The target is galectin-5 from the rat, Rattus norvegicus.

Target sequence: SSFSTQTPYPNLAVPFFTSIPNGLYPSKSIVISGVVLSDAKRFQINLRCGGDIAFHLNPRFDENAVVRNTQINNSWGPEERSLPGSMPFSRGQRFSVWILCEGHCFKVAVDGQHICEYSHRLMNLPDINTLEVAGDIQLTHVET

Starting minibinder sequence: MLTPEEAKRYAKLYKDRIKELRKYDPEKADEFEKALKKYEELGAESPEGRELLLKAMMGIVFELSRYQ

A model of the two together, with the target as the first chain:
């Protein structure tokens, strides 16, 4: 409507939810691009299976970390935080996240640089069928 | 979808990654070179070209991750 805060960008308001048609399978990739807000504390990208989060990717600027985890029945498993170098996201900066689903793990790249692998904890890949993006970013592109 | 400007940047990075991959797997590097040639034929103003380049770039980045 004429009173909407609708912008010239697509309908990518955060928090953002969309289906992943047919869920995940080996070789499936997902692209998420956006701009980190200048005062960002955290944002998250979640690959969901019903009420569970199969893969939670959570950059935290207030901890200088990128946390990865899985949530089953509202209970978080052990966190993974290792990185090959420094924090790959910066406040105020544009980013592109690529997530590749392989048979045994997710592989993640940021701005064309591979940053981690995450072994699957929920094994029924086709049931992982919803993408959620939330937190302190402006979302500019999603490809499922 | 990549913009034409993003596609041109990615093509430069892609060439560098082909050089890197050739050190480990020349046969696969040749496969990625074919994708580069097809992108160059279509051009950055072609949506088909930009999509092909994006998928090729993701492919080579993750292929190189095998050697990290």
């Amino acid at each position: 409507s004429s009173f909407s805060t609708q912008t010239p960008y697509p309908n990518l308001a955060v928090p953002f939810f969309t289906s992943i048609p047919n869920g995940l399978y080996p070789s499936k990739s997902i692209v998420i691009s956006g701009v980190v807000l200048s005062d960002a504390k955290r944002f998250q990208i979640n690959l969901r299976c019903g009420g569970d989060i199969a893969f939670h990717l959570n950059p935290r600027f207030d901890e200088n970390a990128v946390v990865r985890n899985t949530q089953i029945n509202n209970s978080w498993g052990p966190e993974e935080r290792s990185l090959p170098g420094s924090m790959p996201f910066s406040r105020g900066q544009r980013f592109s996240v690529w997530i590749l689903c392989e048979g045994h793990c997710f592989k993640v790249a940021v701005d064309g640089q591979h940053i981690c692998e995450y072994s699957h904890r929920l094994m029924n890949l086709p049931d992982i069928n919803t993408l959620e993006v939330a937190g302190d970013i402006q979302l500019t592109h999603v490809e499922t | 979808m990549l913009t034409p400007e993003e596609a041109k940047r990615y093509a430069k990075l892609y060439k560098d990654r082909i050089k890197e991959l050739r050190k480990y797997d020349p046969e696969k590097a040749d496969e990625f070179e074919k994708a580069l040639k097809k992108y160059e034929e279509l051009g950055a103003e072609s949506p088909e070209g930009r999509e092909l380049l994006l998928k090729a770039m993701m492919g080579i980045v993750f292929e190189l991750s095998r050697y990290q």

All structures and binding outcomes here are computed predictions, and none has been checked by experiment.

Trial 1 swaps the binder's Phe62 to Met and Gln68 to His. The variant ranks lower than the starting design, which remains the parent, the best design so far on which each trial builds. In the parent, Phe62 on helix 3 lies against target Trp98, Leu100, Lys107, Val108, Ala109 and His114, while the terminal Gln68 hydrogen bonds to that same histidine. The variant has no reliable pose. A flexible methionine may cover this patch of strands less well than a flat ring, though the two swaps are not separated.

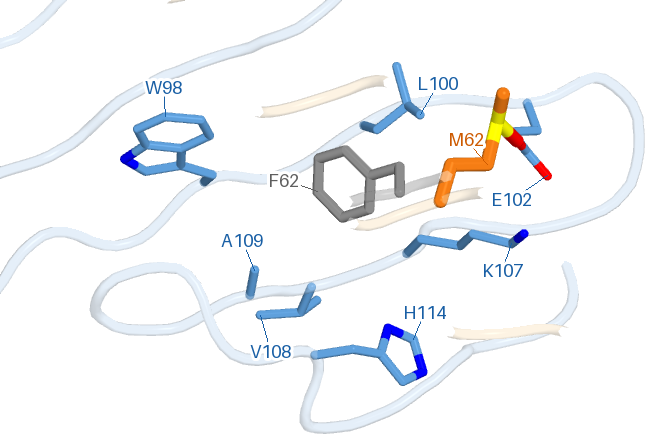
Binder Phe62 to Met near target Trp98, Leu100, Lys107 and His114, with the old side chain gray, the new one orange and target residues blue. Throughout, dashed lines are the polar contacts of just the one model drawn; only those that persist from model to model count as bonds in the text.

Trial 2 changes Ser46 to Asn and Met57 to Leu. Predicted binding is about the same, and the parent stays. Binder position 46 sits in a loop and has no lasting target contact in either form. On helix 3, Leu57 rests against target Trp98 as methionine does, suggesting that either aliphatic side chain serves. Elsewhere, binder Arg17 gains a hydrogen bond to target Gln113, while binder Glu6 loses its salt bridge to target Arg94 and binder Gln68 its hydrogen bond to target His114.

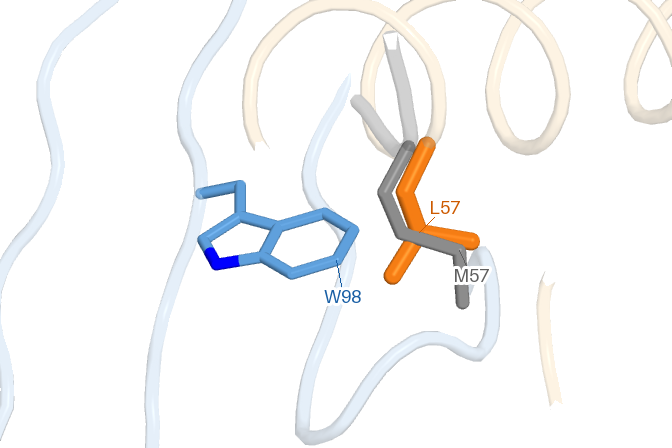
Binder Met57 to Leu beside target Trp98.

Trial 3 combines Tyr10 to Met, Met57 to Tyr and Met58 to Ile. Together they are predicted to impair binding. All three original binder residues touch target Trp98, Tyr10 from helix 1 and the methionines from helix 3, and Met58 also reaches target Val31. The model cannot place the variant with confidence. Reshaping so much of the tryptophan's surroundings at once may spoil the fit, but no single swap can be blamed.

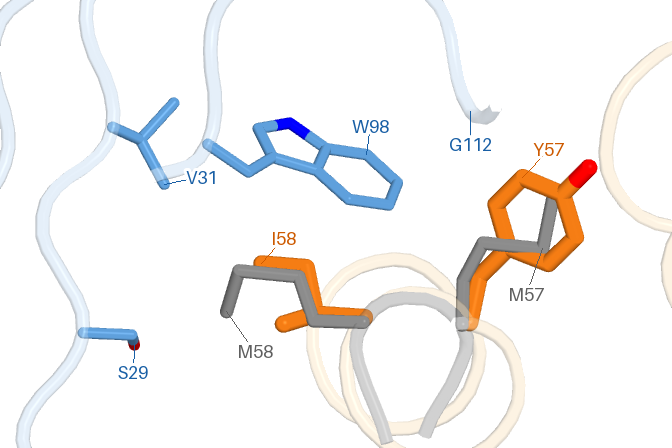
Binder Met58 to Ile and Met57 to Tyr, with target Ser29, Val31, Trp98 and Gly112.

Trial 4 makes three swaps on helix 3: Glu51 to Arg, Lys55 to Arg and Met58 to Ile. The design ranks far higher and becomes the parent. Binder Glu51 sits near the like charge of target Glu143, whereas Arg51 has no persistent contact. Binder Lys55 only grazes that glutamate, but Arg55 forms a salt bridge with it and a hydrogen bond to target Ser29, as its broad guanidinium group allows. Binder Ile58 keeps the contact with target Trp98, though not with Val31. Better charge matching is a plausible cause of the gain, but the individual contributions are unknown.

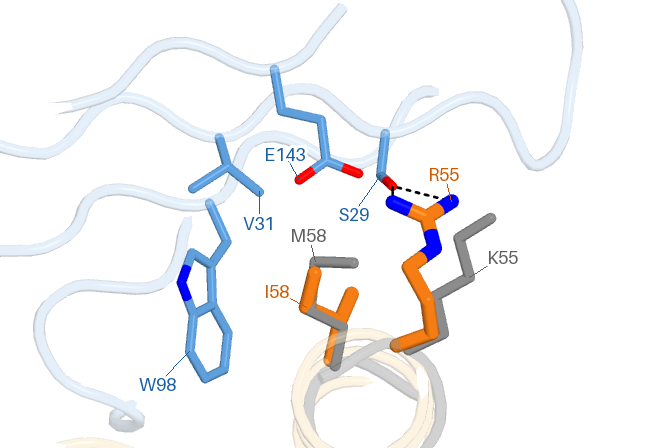
Binder Met58 to Ile and Lys55 to Arg, with target Ser29, Val31, Trp98 and Glu143.

Trial 5 takes Glu27 to Lys and Arg66 to Glu. Predicted binding is weaker, so neither is kept. Binder position 27, on helix 2, has no stable target contact before or after. Binder Arg66 just brushes target Lys107, and its replacement brings a negative charge close to target Glu102. Binder Ser65 gains packing against target Lys107, while binder Arg55 loses its hydrogen bond to target Ser29. Repulsion could contribute, as could the lost bond or an indirect effect of Lys27 within the binder.

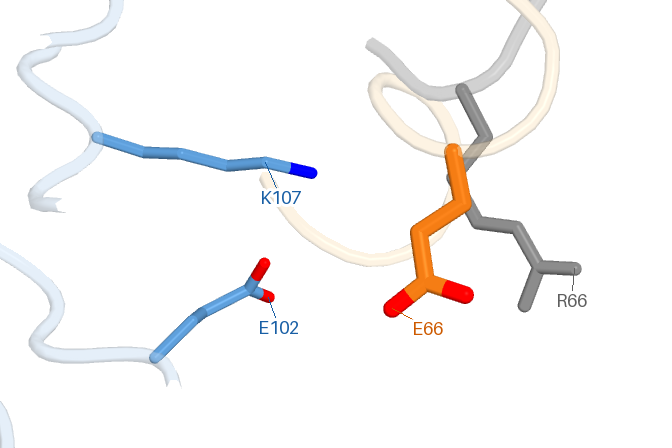
Binder Arg66 to Glu near target Glu102 and Lys107.

Trial 6 swaps Ile58 to Lys and Glu63 to Tyr. By the model, this variant is far less likely to bind, and it is dropped. In the parent, Ile58 lies against target Trp98 and Glu63 has no regular partner on the target. The new pose is uncertain, but the cost of putting a charged amine into a hydrophobic contact makes Lys58 the likelier cause.

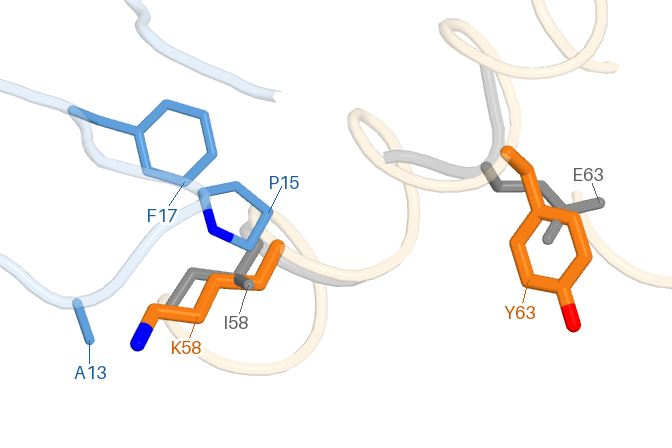
Binder Ile58 to Lys and Glu63 to Tyr, with the parent overlaid on the new pose near target Ala13, Pro15 and Phe17.

Trial 7 pairs Met1 to His with Phe62 to Tyr. It ranks far lower than the parent. The parent's Met1 hydrogen bonds to target His141 through the backbone, and its Phe62 occupies the patch around target Leu100 and Ala109. No dependable pose emerges for the variant. Tyrosine adds only a hydroxyl, which may lack room or a polar partner there, although the swap at the binder's first residue could also matter.

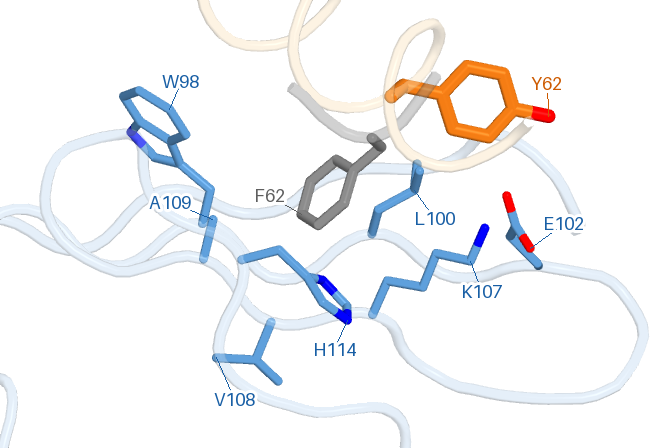
Binder Phe62 to Tyr among target Trp98, Leu100, Lys107, Val108, Ala109 and His114.

Trial 8 changes Met57 to Phe and Ile58 to Pro. Predicted binding is much weaker. Both parent residues meet target Trp98, and the variant's placement is too uncertain to give new contacts. Proline lacks the backbone amide hydrogen that a helix uses, so it probably distorts helix 3 where it crosses the tryptophan. The ring at binder position 57 may add crowding.

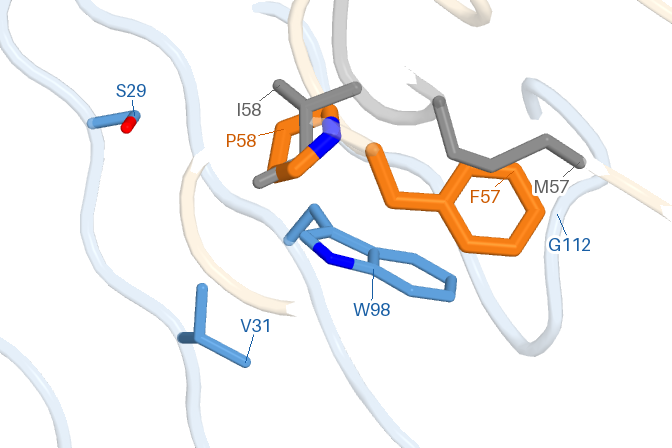
Binder Ile58 to Pro and Met57 to Phe, with target Ser29, Val31, Trp98 and Gly112.

Trial 9 swaps Phe62 to Val and Ser65 to Leu. The pair is predicted to impair binding severely. In the parent, Ser65 hydrogen bonds to target Lys107 and touches target His114, one helical turn beyond the broad contact made by Phe62. The model finds no convincing arrangement after the swaps. Valine is probably too short to replace the ring, and leucine adds bulk while removing a hydroxyl.

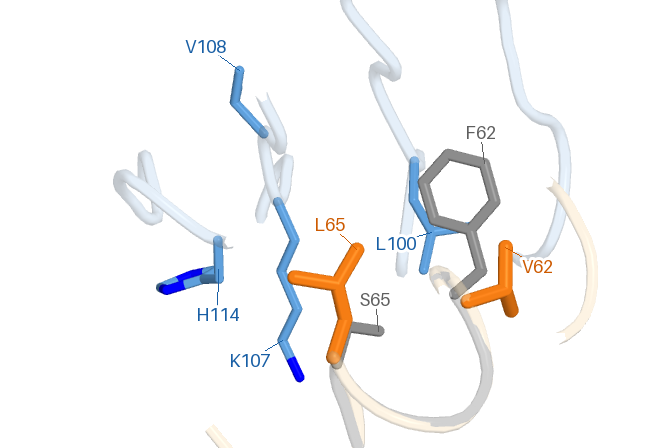
Binder Phe62 to Val and Ser65 to Leu, with the parent overlaid on the new pose near target Leu100, Lys107, Val108 and His114.

Trial 10 combines Arg17 to Leu, Met57 to Tyr and Ile58 to Val. The result ranks far lower. The parent's Arg17, on helix 1, hydrogen bonds to the backbone of target Gly112, which a leucine side chain cannot do. The other swaps enlarge one neighbor of target Trp98 and shrink another. With no trustworthy pose the cause stays open, though every variant with an aromatic residue at binder position 57 has fared poorly so far.

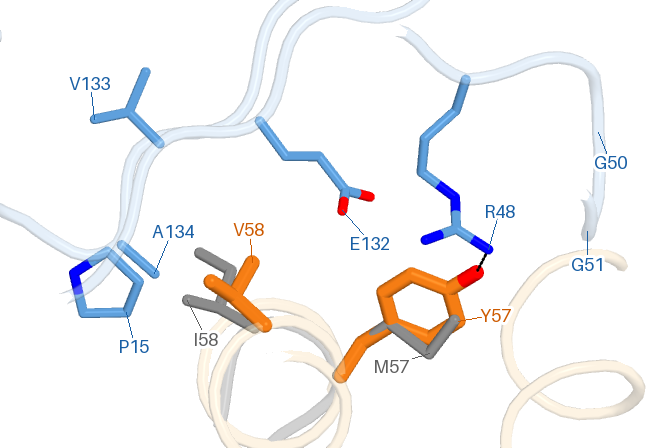
Binder Met57 to Tyr and Ile58 to Val, with the parent overlaid on the new pose near target Pro15, Arg48 and Glu132.

Trial 11 takes Leu54 to Phe and Ile58 to Met. The modelled interface deteriorates sharply. Both binder positions still touch target Trp98, and Phe54 also reaches target Val31 and Ser96. However, binder Tyr10 leaves the tryptophan for target Asp111, binder Met1 shifts its backbone hydrogen bond from target His141 to Arg94, and binder Arg55 loses target Ser29. Binder Ser65 gains packing against target Lys107. The larger ring may make its extra contacts at the expense of the surrounding fit.

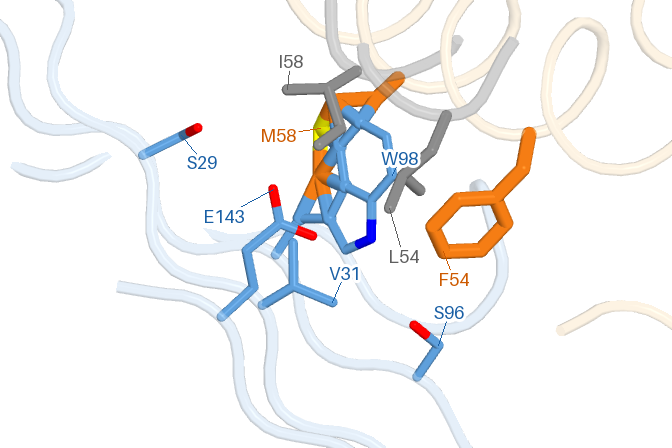
Binder Leu54 to Phe and Ile58 to Met, with target Ser29, Val31, Ser96, Trp98 and Glu143.

Trial 12 changes Glu6 to Trp and Arg17 to Met, both on helix 1. Predicted binding is far weaker. The salt bridge from binder Glu6 to target Arg94 and the hydrogen bond from binder Arg17 to target Gly112 vanish, and neither replacement finds a steady partner. Binder Tyr10 and Leu54 also come away from target Trp98, and binder Met1 loses its bond to target His141. New packing of binder Met1, Leu2 and Arg51 against target Tyr9, His141 and Glu143, respectively, apparently does not compensate.

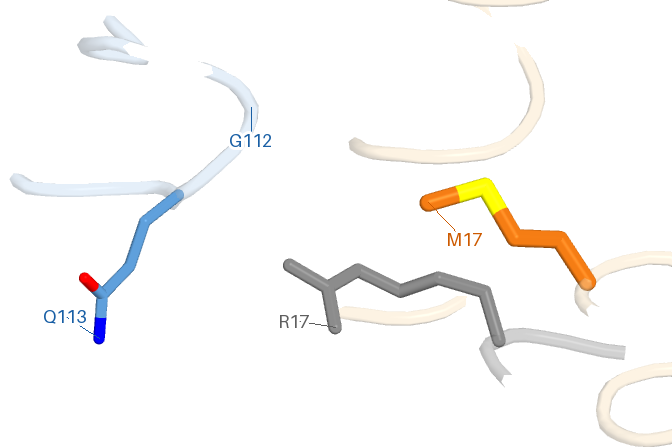
Binder Arg17 to Met near target Gly112 and Gln113.

Trial 13 swaps Leu54 to Arg and Ile58 to Phe. The model rates this design much less likely to bind. The parent's two aliphatic side chains meet target Trp98 from successive turns of helix 3, whereas the variant has no well-defined pose. A charge at one position and a rigid ring at the other may both suit that hydrophobic contact poorly.

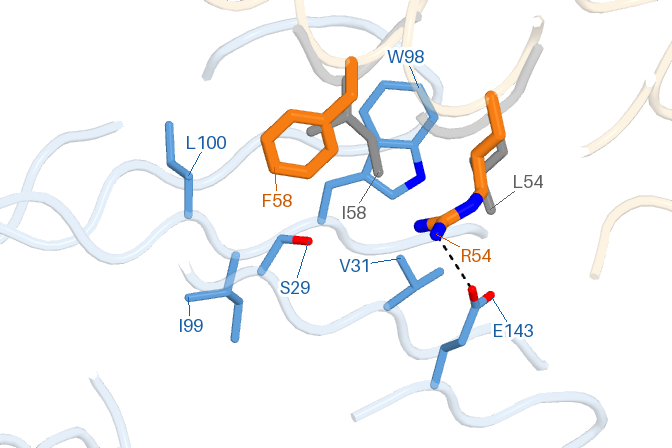
Binder Ile58 to Phe and Leu54 to Arg, with target Val31, Trp98, Leu100 and Glu143.

Trial 14 combines Met1 to Glu, Met57 to Leu and Ile58 to Met. It ranks lower, leaving the parent in place. Binder Glu1 retains the backbone hydrogen bond to target His141, binder Leu57 and Met58 both touch target Trp98, and Met58 adds target Val31. Binder Glu6 gains packing against target Arg94, but binder Arg55 loses its bond to target Ser29. That loss also accompanies Met58 in trial 11, hinting that isoleucine better supports the arginine's position.

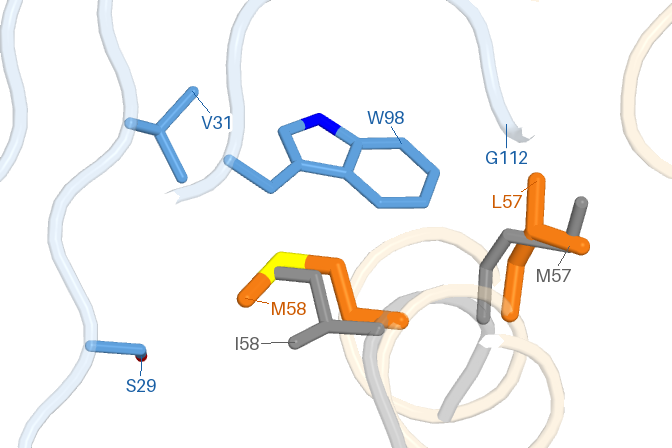
Binder Ile58 to Met and Met57 to Leu, with target Ser29, Val31, Trp98 and Gly112.

Trial 15 pairs Val61 to Ala with Ser65 to Glu. These swaps are predicted to impair binding greatly. The parent's Val61 lies against target Trp98 and Gly112, and its Ser65 meets target Lys107 and His114. The variant cannot be positioned reliably. Alanine may leave a gap in the hydrophobic contact, and glutamate may be too large for the serine's place despite the nearby lysine.

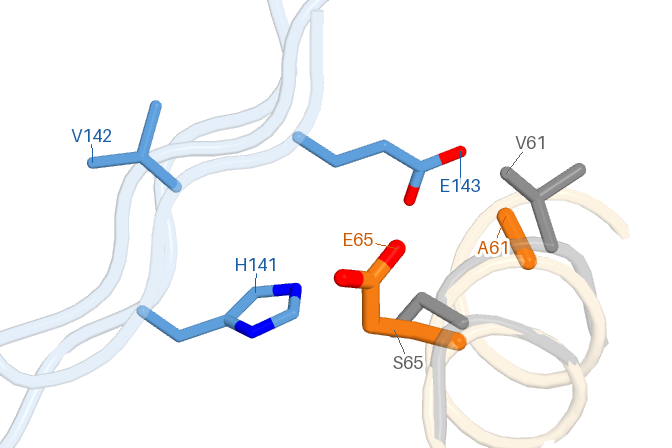
Binder Ser65 to Glu and Val61 to Ala, with the parent overlaid on the new pose near target His141, Val142 and Glu143.

Trial 16 changes Ile60 to Val and Arg66 to Glu. The modelled interface improves slightly, and both swaps pass into the new parent. Binder position 60 has no lasting target contact with either side chain. Binder Glu66 again sits near target Glu102, but now also forms a salt bridge with target Lys107, which may offset the repulsion. The same swap lacks that bridge in the lower-ranking trial 5, so any benefit seems to depend on context.

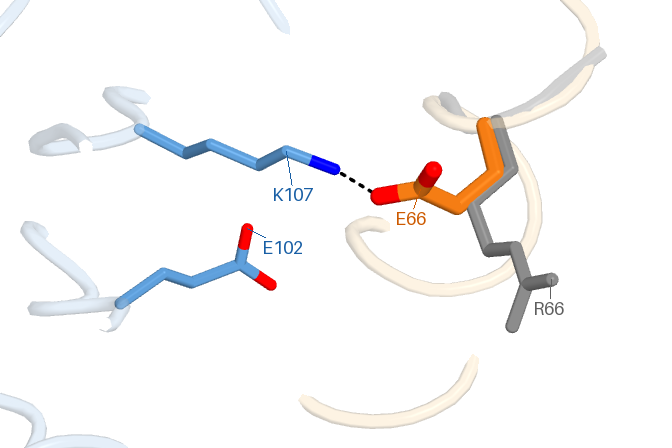
Binder Arg66 to Glu beside target Glu102 and Lys107.

Trial 17 swaps Arg9 to Lys and Ile58 to Phe. Predicted binding is much weaker than for the new parent. Binder Arg9 lies near the like charge of target Arg94, and lysine preserves that charge. Replacing binder Ile58, next to target Trp98, is the more drastic change. As in trial 13, no credible pose is found with Phe58, which suggests that the ring is too bulky, although it is never tested alone.

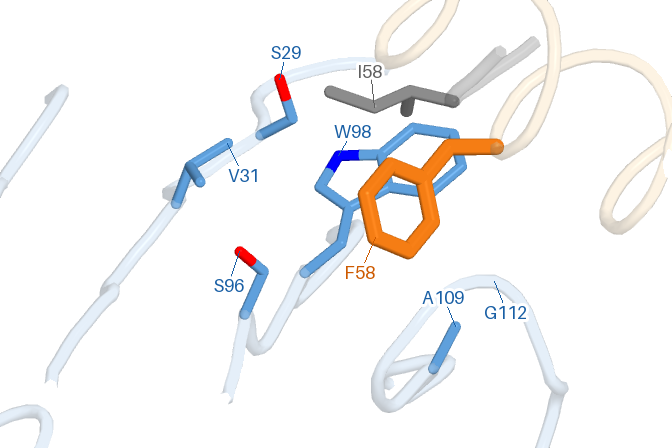
Binder Ile58 to Phe, with target Ser29, Val31, Ser96, Trp98, Ala109 and Gly112.

Trial 18 takes Arg17 to Lys and Arg55 to His. The ranking is essentially unchanged, and the parent is retained. Its Arg17 hydrogen bonds to target Gln113 and the backbone of Gly112, while Lys17 only skims the glycine. Binder His55 gives up the salt bridge to target Glu143 and the bond to target Ser29, but lies against Glu143 and hydrogen bonds to it. Binder Glu66 also comes near the like charge of target Glu117. Neither arginine appears indispensable when a polar substitute takes its place.

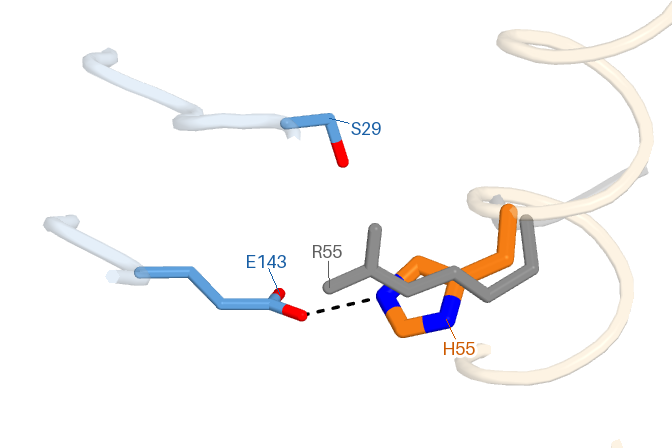
Binder Arg55 to His near target Ser29 and Glu143.

Trial 19 changes Tyr10 to Gln and Glu63 to Ser. Predicted binding is stronger, and both swaps are kept. Binder Tyr10 touches target Trp98, whereas Gln10 has no consistent target contact, and binder position 63 has none in either form. The hydrogen bonds from binder Arg17 to target Gly112 and from binder Ser65 to target Lys107 also disappear. The contacts do not explain this gain.

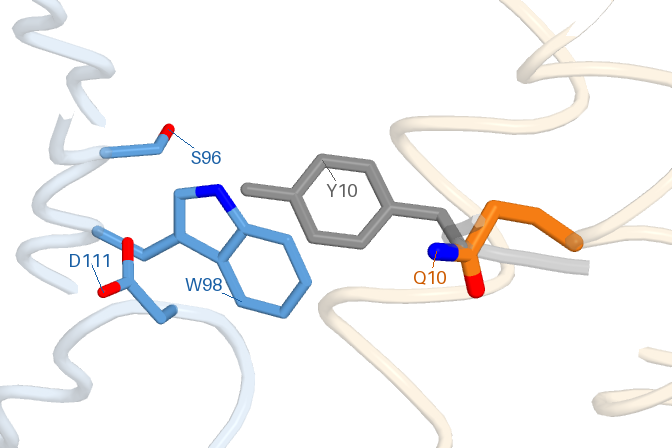
Binder Tyr10 to Gln, with target Ser96, Trp98 and Asp111.

The design from trial 19 is the best overall, ranking far higher than the start with a confidently predicted interface. It carries Tyr10 to Gln, Glu51 to Arg, Lys55 to Arg, Met58 to Ile, Ile60 to Val, Glu63 to Ser and Arg66 to Glu.

Final minibinder sequence: MLTPEEAKRQAKLYKDRIKELRKYDPEKADEFEKALKKYEELGAESPEGRRLLLRAMIGVVFSLSEYQ

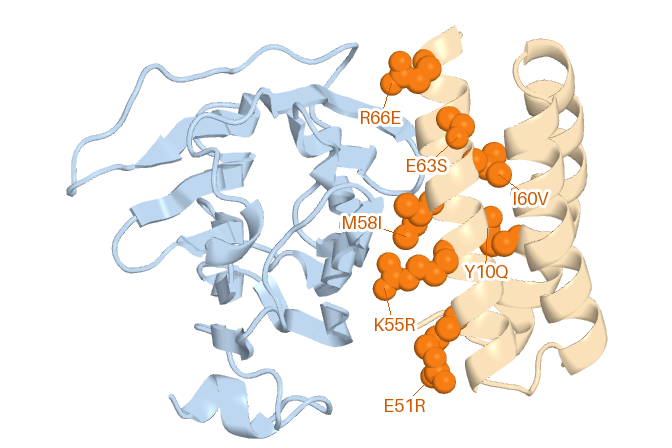
The whole final complex, with the target pale blue, the binder pale orange and side chains that differ from the start as orange spheres.

The predictions favor a binder that lays one helix across the target's strands and surrounds target Trp98 with medium-sized aliphatic side chains: leucine at binder position 54, methionine or leucine at 57, isoleucine at 58 and valine at 61. Beside these, they favor phenylalanine at 62, spanning the target patch from Trp98 and Leu100 to His114, and a small serine at 65 against that histidine.

At the edges, the predictions favor a hydrogen bond donor facing target Glu143, either arginine or histidine at binder position 55, with no acidic residue at 51. Glutamate at binder position 66 appears acceptable when it pairs with target Lys107. On the binder's helix 1, position 10 needs no aromatic ring, but variants with hydrophobic replacements for Glu6 or Arg17 rank far lower.

Because the swaps come in groups, the rules for single positions are inferences. On that basis, the predictions argue against aromatic bulk at binder positions 54, 57 and 58, charge or proline within that cluster, shrinking Val61, enlarging Ser65, and replacing Phe62, even with tyrosine.